This site poses a mixed chemical problem. The target is a Jacalin-type lectin domain-containing protein from Sordariomycetes, and the patch in play sets greasy and aromatic side chains beside charged ones, with backbone groups open to hydrogen bonding. A binder has to bury the first kind without stranding the second. The binder here is a small helical protein of 88 residues. All structures and outcomes below are computed predictions of interface quality; no experiment stands behind them.

Target sequence: MDSLQHGLGHATGLKPDVNTKDAGGSGGKDFYLTNGKHVVTKVKVWTDTGSGDWKDRDLVKDIEVTFDDGMTAHVTGNQTGNSSDLEFGEKEKVASMVFRTGARVDKVYFKTDLDNELSQGTENGSPHDQNVGNGVLLGFHGRWDETNKELIALGSRFQDKNKK
Starting binder, the first template: MDEEEQQFLFRIYYEAFNFIQRLFNIIDKYPEEELEKLIRKYLKNMKEAFEEYRKEAEKYGVSKEEVLEIHEEFLKDFLKIVEEYKKQ

Modelled complex:
Amino acid sequence: MDSLQHGLGHATGLKPDVNTKDAGGSGGKDFYLTNGKHVVTKVKVWTDTGSGDWKDRDLVKDIEVTFDDGMTAHVTGNQTGNSSDLEFGEKEKVASMVFRTGARVDKVYFKTDLDNELSQGTENGSPHDQNVGNGVLLGFHGRWDETNKELIALGSRFQDKNKK
Amino acid sequence: MDEEEQQFLFRIYYEAFNFIQRLFNIIDKYPEEELEKLIRKYLKNMKEAFEEYRKEAEKYGVSKEEVLEIHEEFLKDFLKIVEEYKKQ
């Protein structure tokens, strides 16, 4: 099985992606949830009780993505508490995406052009609209707390509007 | 593939796309002489980054050849963008 055949959009990746910088707190370890030019086909998000100063609220604990080559990846592995997922239909695009953050990540929200949505987390923190480009999600990036297994900061990467 | 190997490869691709983005940010903004200097600088920066990735590769269970192949893929893309711009 040749992953390059499954990523036939590779040639169309000569145009830039849209990268929204991390929103959230400082510190932690970098993570990358982008798999070359492969697009994301499914997102799952977990929230659970925070650590330390955030013990009285829920925070995003993990994000898992599935790419169009079947590969899955996650950030922390701390897949506890409540969760929501969304699998994109054929040609289904992200219409809007918002992360709510403060010193940690409180909520992941996005809505598709078919009015499906993923909404996981609380209304704590401040909203950070993502640049969704042409609506094709390529992945996420950010930072996480290795000790407490929760996200510190989160950003997104999409195909540019100049892409098909 | 273990999680550390996966994260290393994801990082390399993420950074390689950033080099492509940097080229797109400057390709139409400078006179020819200054643009050529910036292109040479960015190619040098990409080469140096990929030299460091190759040094790190075995720590994460990734072969130096695999990292070289990724570098060659992005170098080809980078140079193709430059060539297409010059055709206008």

In the starting model, helix 1 of the binder does most of the work. Its Phe10 sits among the target's Tyr32, Leu33, Phe67 and Met71, while its Glu4 forms a salt bridge with the target's Lys29. Each step below changes the current template, and a mutation is carried forward only if the prediction improves.

Problem: Is binding lost with Q21L and E73D, one on helix 1 and the other on helix 3?

Solution: Yes, predicted binding declines sharply, and the template stays as it is. Gln21 only grazes the target's Pro16 and Asp17; Leu21 rests on Leu8 and Arg157 instead. Asp73 gains a salt bridge with the target's Lys37, where Glu73 had only a faint contact with His10. But the whole pose shifts, and binder Tyr14 loses its hydrogen bond to the target's Asn19. Perhaps the new contacts don't repay what the shift costs. The pair can't tell us which mutation is to blame.

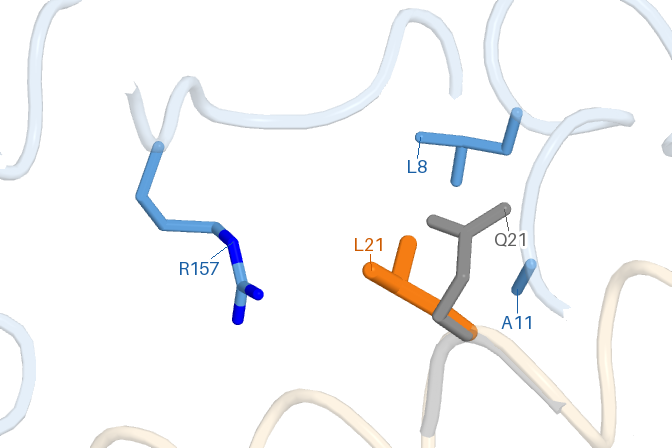
Q21L with the old binder laid onto the new pose: old side chain gray, new one orange, and the target's Leu8, Ala11 and Arg157 blue. The close-ups each come from a single predicted structure, whose polar contacts are dashed; only those that persist from model to model count as bonds in the text.

Problem: Hey, F17I with N18W, neighbors on helix 1: good idea or bad idea for binding?

Solution: Bad idea; predicted binding drops a long way, and the template is unchanged. Phe17 lies against the target's Gly36 and Lys37, but Ile17 touches Arg157 instead. Asn18 hydrogen-bonds to that same Arg157, whereas Trp18 sits against Asn19 and the bond is gone. A likely factor is the loss of a polar partner for a charged arginine, though the two mutations aren't separated.

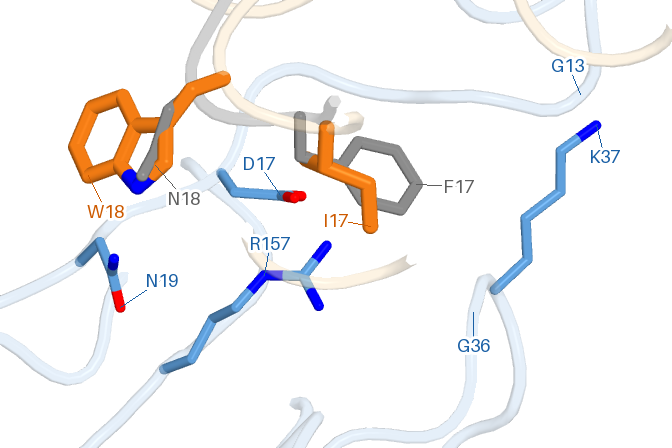
F17I and N18W, with the target's Gly13, Asp17, Asn19, Gly36, Lys37 and Arg157.

Problem: Any binding penalty from K80Q, on helix 3?

Solution: None; it's a predicted bonus, and K80Q joins the template. Lys80 has no lasting contact with the target, while Gln80 settles against Thr12. On helix 1, Gln21 now hydrogen-bonds to the backbone of the target's Lys15 and touches Pro16, and Glu3 leans on His74. Glutamine is polar without carrying a charge, which may suit a spot beside a threonine better than lysine does.

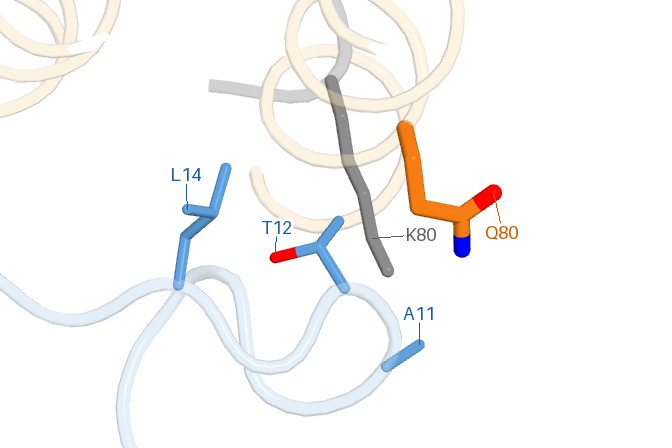
K80Q, with the target's Ala11, Thr12 and Leu14.

Problem: Is binding lost with R11K, on helix 1?

Solution: No, it's predicted to be preserved, with no gain to carry forward. Arg11 lies against the target's Tyr32, and Lys11 does the same. Both side chains are long and positively charged, which probably explains why the swap matters so little.

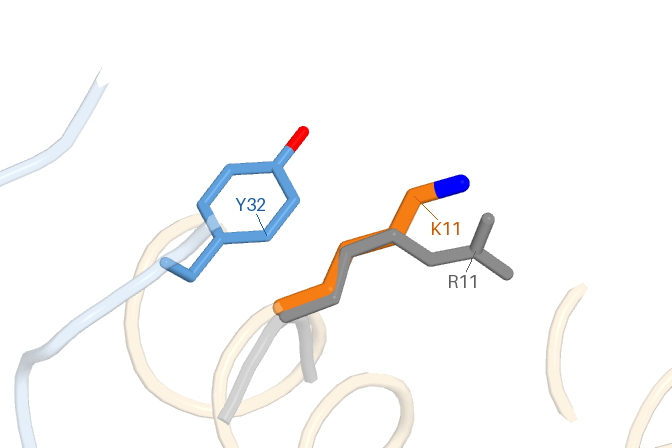
R11K, with the target's Tyr32.

Problem: Hey, E3H plus Y13K, both on helix 1: good idea or bad idea for binding?

Solution: Good idea; predicted affinity rises, and both mutations enter the template. Glu3 hydrogen-bonds to the target's His74 and rests against it. His3 keeps the packing, and its side chain now bonds to the backbone of His74 and Val75. Tyr13 lies on Gly36, while Lys13 hydrogen-bonds to Asn35. One blemish appears: binder Glu4 now sits near the target's Glu146, a pairing of like charges. The extra polar contacts plausibly help, but the credit can't be divided between the two.

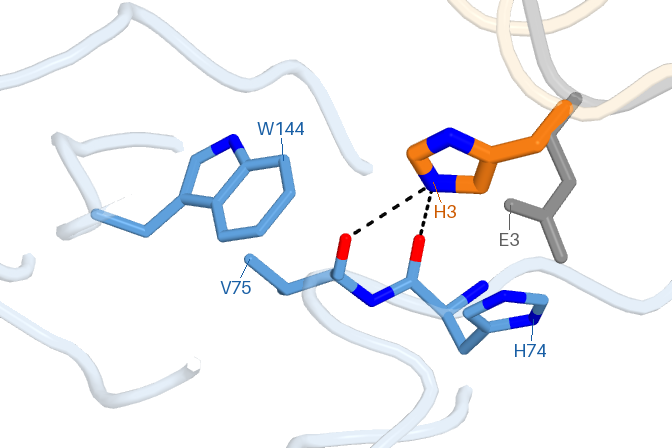
E3H, with the target's His74, Val75 and Trp144.

Problem: Any binding penalty from Y14K and Q80M, on helices 1 and 3?

Solution: None, and no bonus either, by the prediction; the template stands. Lys14 keeps the hydrogen bond to the target's Asn19 and the contacts with Thr34 and Arg157, but gives up Tyr32 and His141. Met80 touches Ala11 and Thr12 just as Gln80 does. Binder Phe17 also loses Gly36, Lys37 and Leu138, while small contacts appear elsewhere. The retained contacts may be enough to hold the balance, though a cost from one mutation could be hiding a benefit from the other.

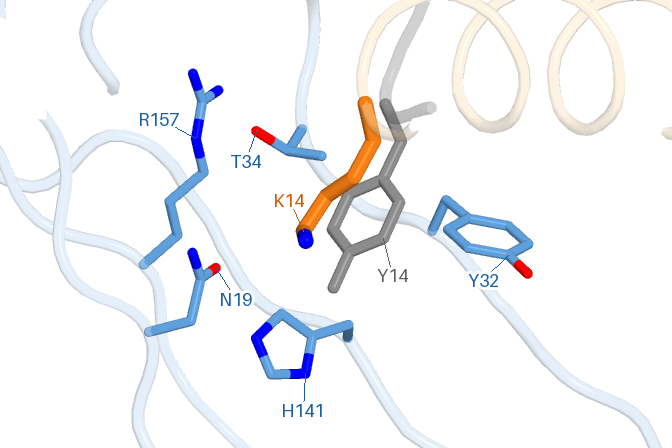
Y14K, with the target's Asn19, Tyr32, Thr34, His141 and Arg157.

Problem: Is binding lost with R11K now that the template has changed around it?

Solution: No, predicted binding again holds level, and Arg11 stays. Arginine and lysine both lie against the target's Tyr32, as they do in the earlier background. The same inference fits: a long, positive side chain seems to be enough here.

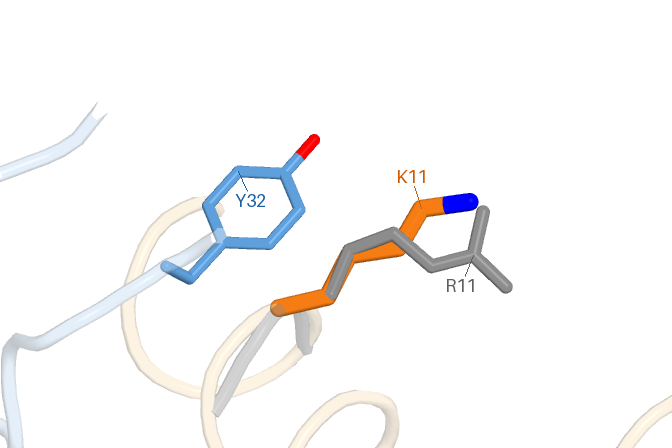
R11K in the updated template, with the target's Tyr32.

Problem: Hey, Y14F together with N18D on helix 1: good idea or bad idea for binding?

Solution: Bad idea; binding is predicted to drop, and neither mutation is kept. Phe14 loses the hydrogen bond to the target's Asn19 but keeps every packing contact Tyr14 has. Asn18 gives up its hydrogen bond to Arg157, and Asp18 finds no stable contact in its place, even though its charge is opposite to arginine's. Binder Phe17 also comes away from Gly36, Lys37 and Leu138. Lost polar contacts are a reasonable suspect, but this pair doesn't say whose loss counts.

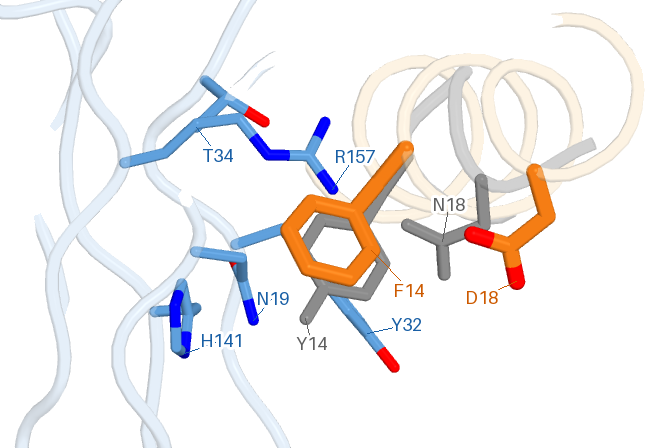
Y14F and N18D, with the target's Asn19, Tyr32, Thr34, His141 and Arg157.

Problem: Any binding penalty from N18Y, on helix 1, and Q88P, at the chain's end?

Solution: Yes, a predicted penalty, so the template keeps Asn18 and Gln88. Tyr18 makes no dependable contact, and the hydrogen bond from Asn18 to the target's Arg157 disappears. Pro88 likewise loses the touch that Gln88 has on Leu4. Phe17 of the binder lets go of Leu14, Gly36 and Lys37. Tyrosine is much bulkier than asparagine and may not fit where the smaller side chain does, but Q88P could share the blame.

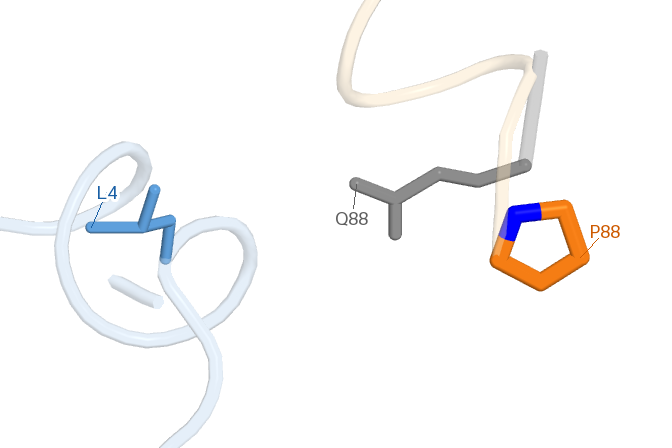
Q88P, with the target's Leu4.

Problem: Is binding lost with Y14F when it is the only mutation?

Solution: No, it's preserved in the prediction, and with nothing gained the template keeps Tyr14. Phe14 lacks the hydrogen bond to the target's Asn19 yet still packs on Tyr32, Thr34, His141 and Arg157. The aromatic ring apparently matters more here than the hydroxyl. This also sheds light on the earlier pair: with Y14F neutral alone, suspicion moves toward N18D, or toward the combination.

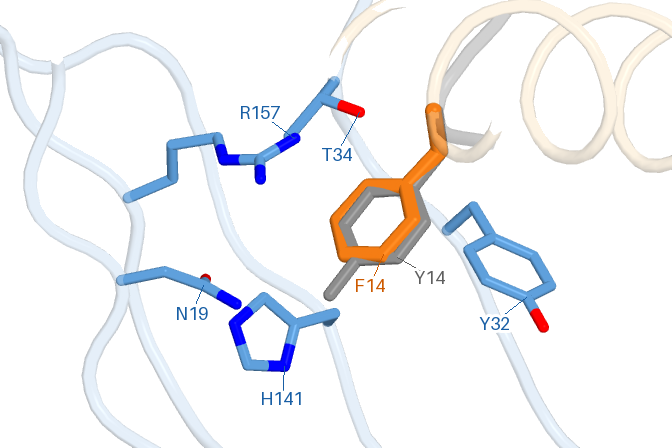
Y14F alone, with the target's Asn19, Tyr32, Thr34, His141 and Arg157.

Problem: Hey, F17M and I27L, both on helix 1: good idea or bad idea for binding?

Solution: Good idea; affinity is predicted to rise, and both become part of the template. Oddly, position 17 makes fewer contacts than before. Phe17 touches the target's Leu14, Asp17, Gly36, Lys37, Leu138 and Arg157; Met17 keeps only Leu14 and Gly36. Position 27 just grazes Leu8 either way. Elsewhere, the backbone of binder Tyr14 gains a hydrogen bond to Arg157, and Gln21 gains one to Asp17. Methionine is more flexible than phenylalanine and may let its neighbors settle better, but the contacts alone don't settle the matter.

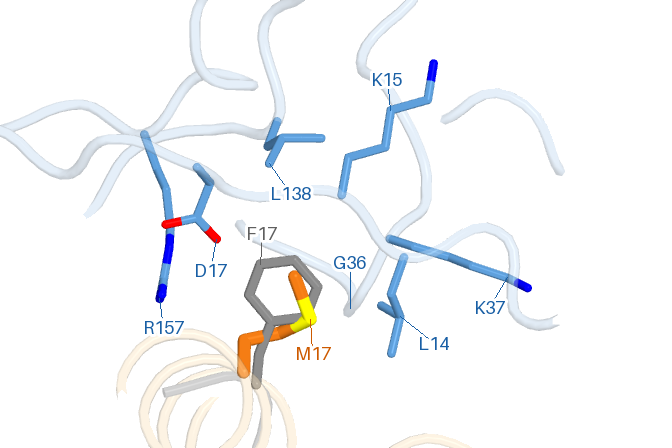
F17M, with the target's Leu14, Lys15, Asp17, Gly36, Lys37, Leu138 and Arg157.

Problem: Any binding penalty from H3Q, near the start of helix 1?

Solution: None predicted, and no bonus either, so His3 remains. Gln3 still hydrogen-bonds to the backbone of the target's His74 and Val75, though it gives up the packing on His74. The uneasy closeness of binder Glu4 to Glu146 also goes away. Keeping the backbone hydrogen bonds is probably what holds binding level.

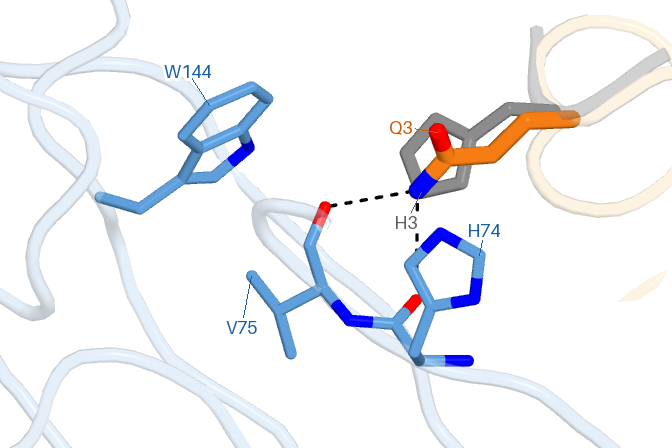
H3Q, with the target's His74, Val75 and Trp144.

Problem: Is binding lost with N18G and Y85L, on helices 1 and 3?

Solution: Yes, predicted binding declines, and the template is kept. Gly18 has no side chain to offer and barely meets the target's Arg157, where Asn18 forms a hydrogen bond. Leu85 loses even the faint touches Tyr85 has on Leu4 and Leu8. Gln21 also drops its hydrogen bonds to Lys15 and Asp17. The missing side chain at position 18 is a plausible cause, but Y85L isn't ruled out.

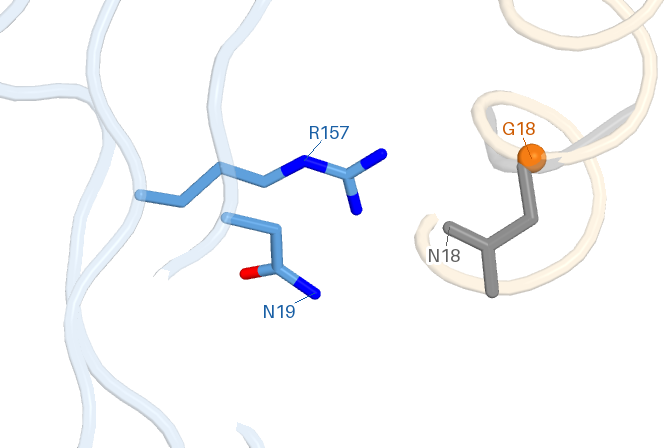
N18G, with the target's Asn19 and Arg157.

Problem: Hey, H3F with R11D, both on helix 1: good idea or bad idea for binding?

Solution: Bad idea; predicted binding falls steeply, and the template stays put. The model doesn't settle on a trustworthy arrangement for this variant, so there are no new contacts to interpret. What is at stake is clear from the template: His3 bonds to the backbone of the target's His74 and Val75, and Arg11 lies on Tyr32. Phenylalanine's side chain can't form such hydrogen bonds, and aspartate reverses arginine's charge. Either could contribute.

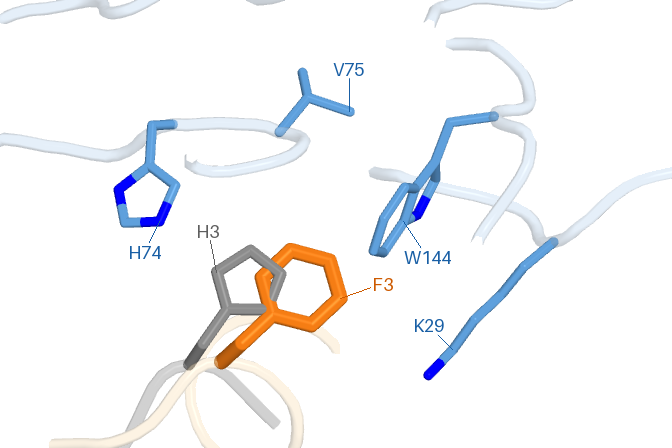
H3F, the variant laid onto the earlier design's pose, with the target's Lys29, His74, Val75 and Trp144.

Problem: Any binding penalty from Q7S, on helix 1?

Solution: Yes, a predicted penalty, and Gln7 stays. Gln7 rests against the target's Phe31, and its side chain hydrogen-bonds to the backbone of Tyr32. Ser7 holds on to neither. Serine is also polar, so the likely trouble is length: it seems too short to reach. Since this mutation stands alone, the loss belongs to it.

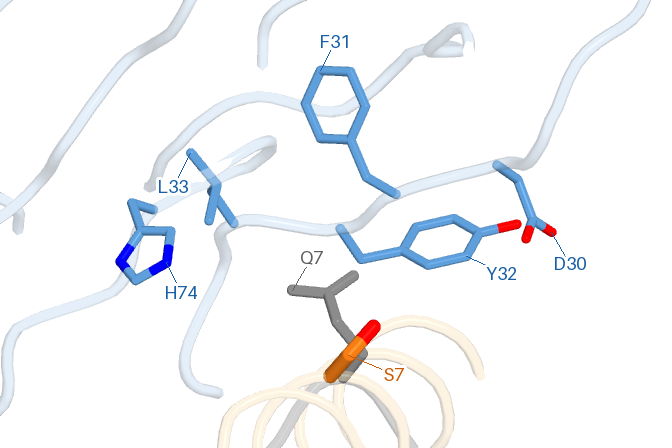
Q7S, with the target's Asp30, Phe31, Tyr32, Leu33 and His74.

Problem: Is binding lost with D28Y, in the loop after helix 1?

Solution: No, it's predicted to be preserved, without a gain, so Asp28 stays. Asp28 hardly meets the target's Gln5, while Tyr28 lies against both Gln5 and Leu8. Extra contact at the rim evidently needn't improve the prediction, and the contacts don't show why.

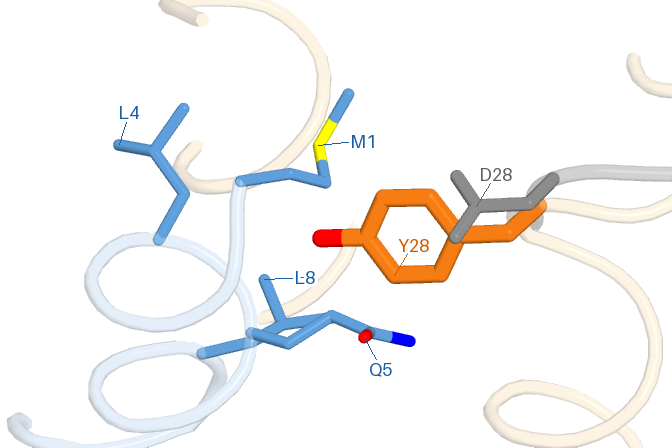
D28Y, with the target's Met1, Leu4, Gln5 and Leu8.

The best design overall is therefore the template that has stood since F17M and I27L. It carries K80Q, E3H, Y13K, F17M and I27L, and is predicted to be far better than the starting binder.

Final binder: MDHEEQQFLFRIKYEAMNFIQRLFNILDKYPEEELEKLIRKYLKNMKEAFEEYRKEAEKYGVSKEEVLEIHEEFLKDFLQIVEEYKKQ

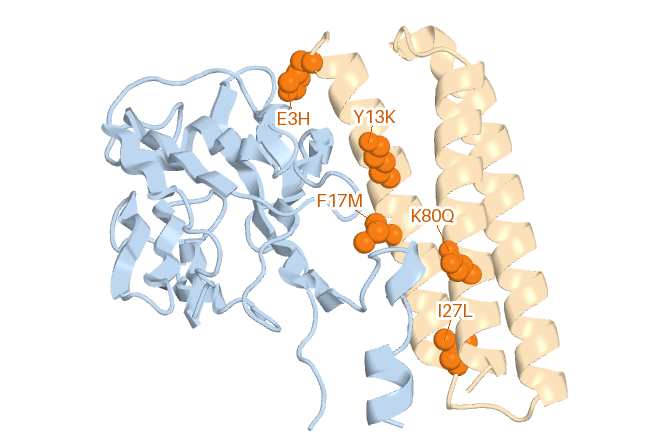
The whole final complex, target pale blue and binder pale orange, with the side chains that differ from the start as orange spheres.

So what does this target want from a binder? The predictions favor a helix 1 that combines a greasy center with well-placed polar side chains. Phe10 fills the pocket around the target's Tyr32, Phe67 and Met71; it is never mutated, so its importance is inferred from contacts alone.

Position 7 has the clearest demand: a polar side chain long enough to reach the backbone of Tyr32, as glutamine does and serine does not. At position 3, histidine and glutamine serve about equally, both bonding to the backbone of His74 and Val75. Position 11 accepts arginine or lysine against Tyr32. Position 14 does well with an aromatic ring, with or without the hydroxyl, and lysine is tolerated alongside Q80M.

Keep Asn18 facing Arg157. Tryptophan, aspartate, tyrosine and glycine all appear there in losing pairs; none is tested alone, but the pattern is consistent. At position 17, methionine looks better than phenylalanine, with the caution that I27L comes along with it. On helix 3, an uncharged glutamine at position 80 is favored over lysine.

What to avoid, then, is shortening Gln7, giving up the asparagine at position 18, or counting contacts as if each were a gain. Q21L with E73D adds contacts and fares much worse; F17M with I27L trims them at position 17 and fares better.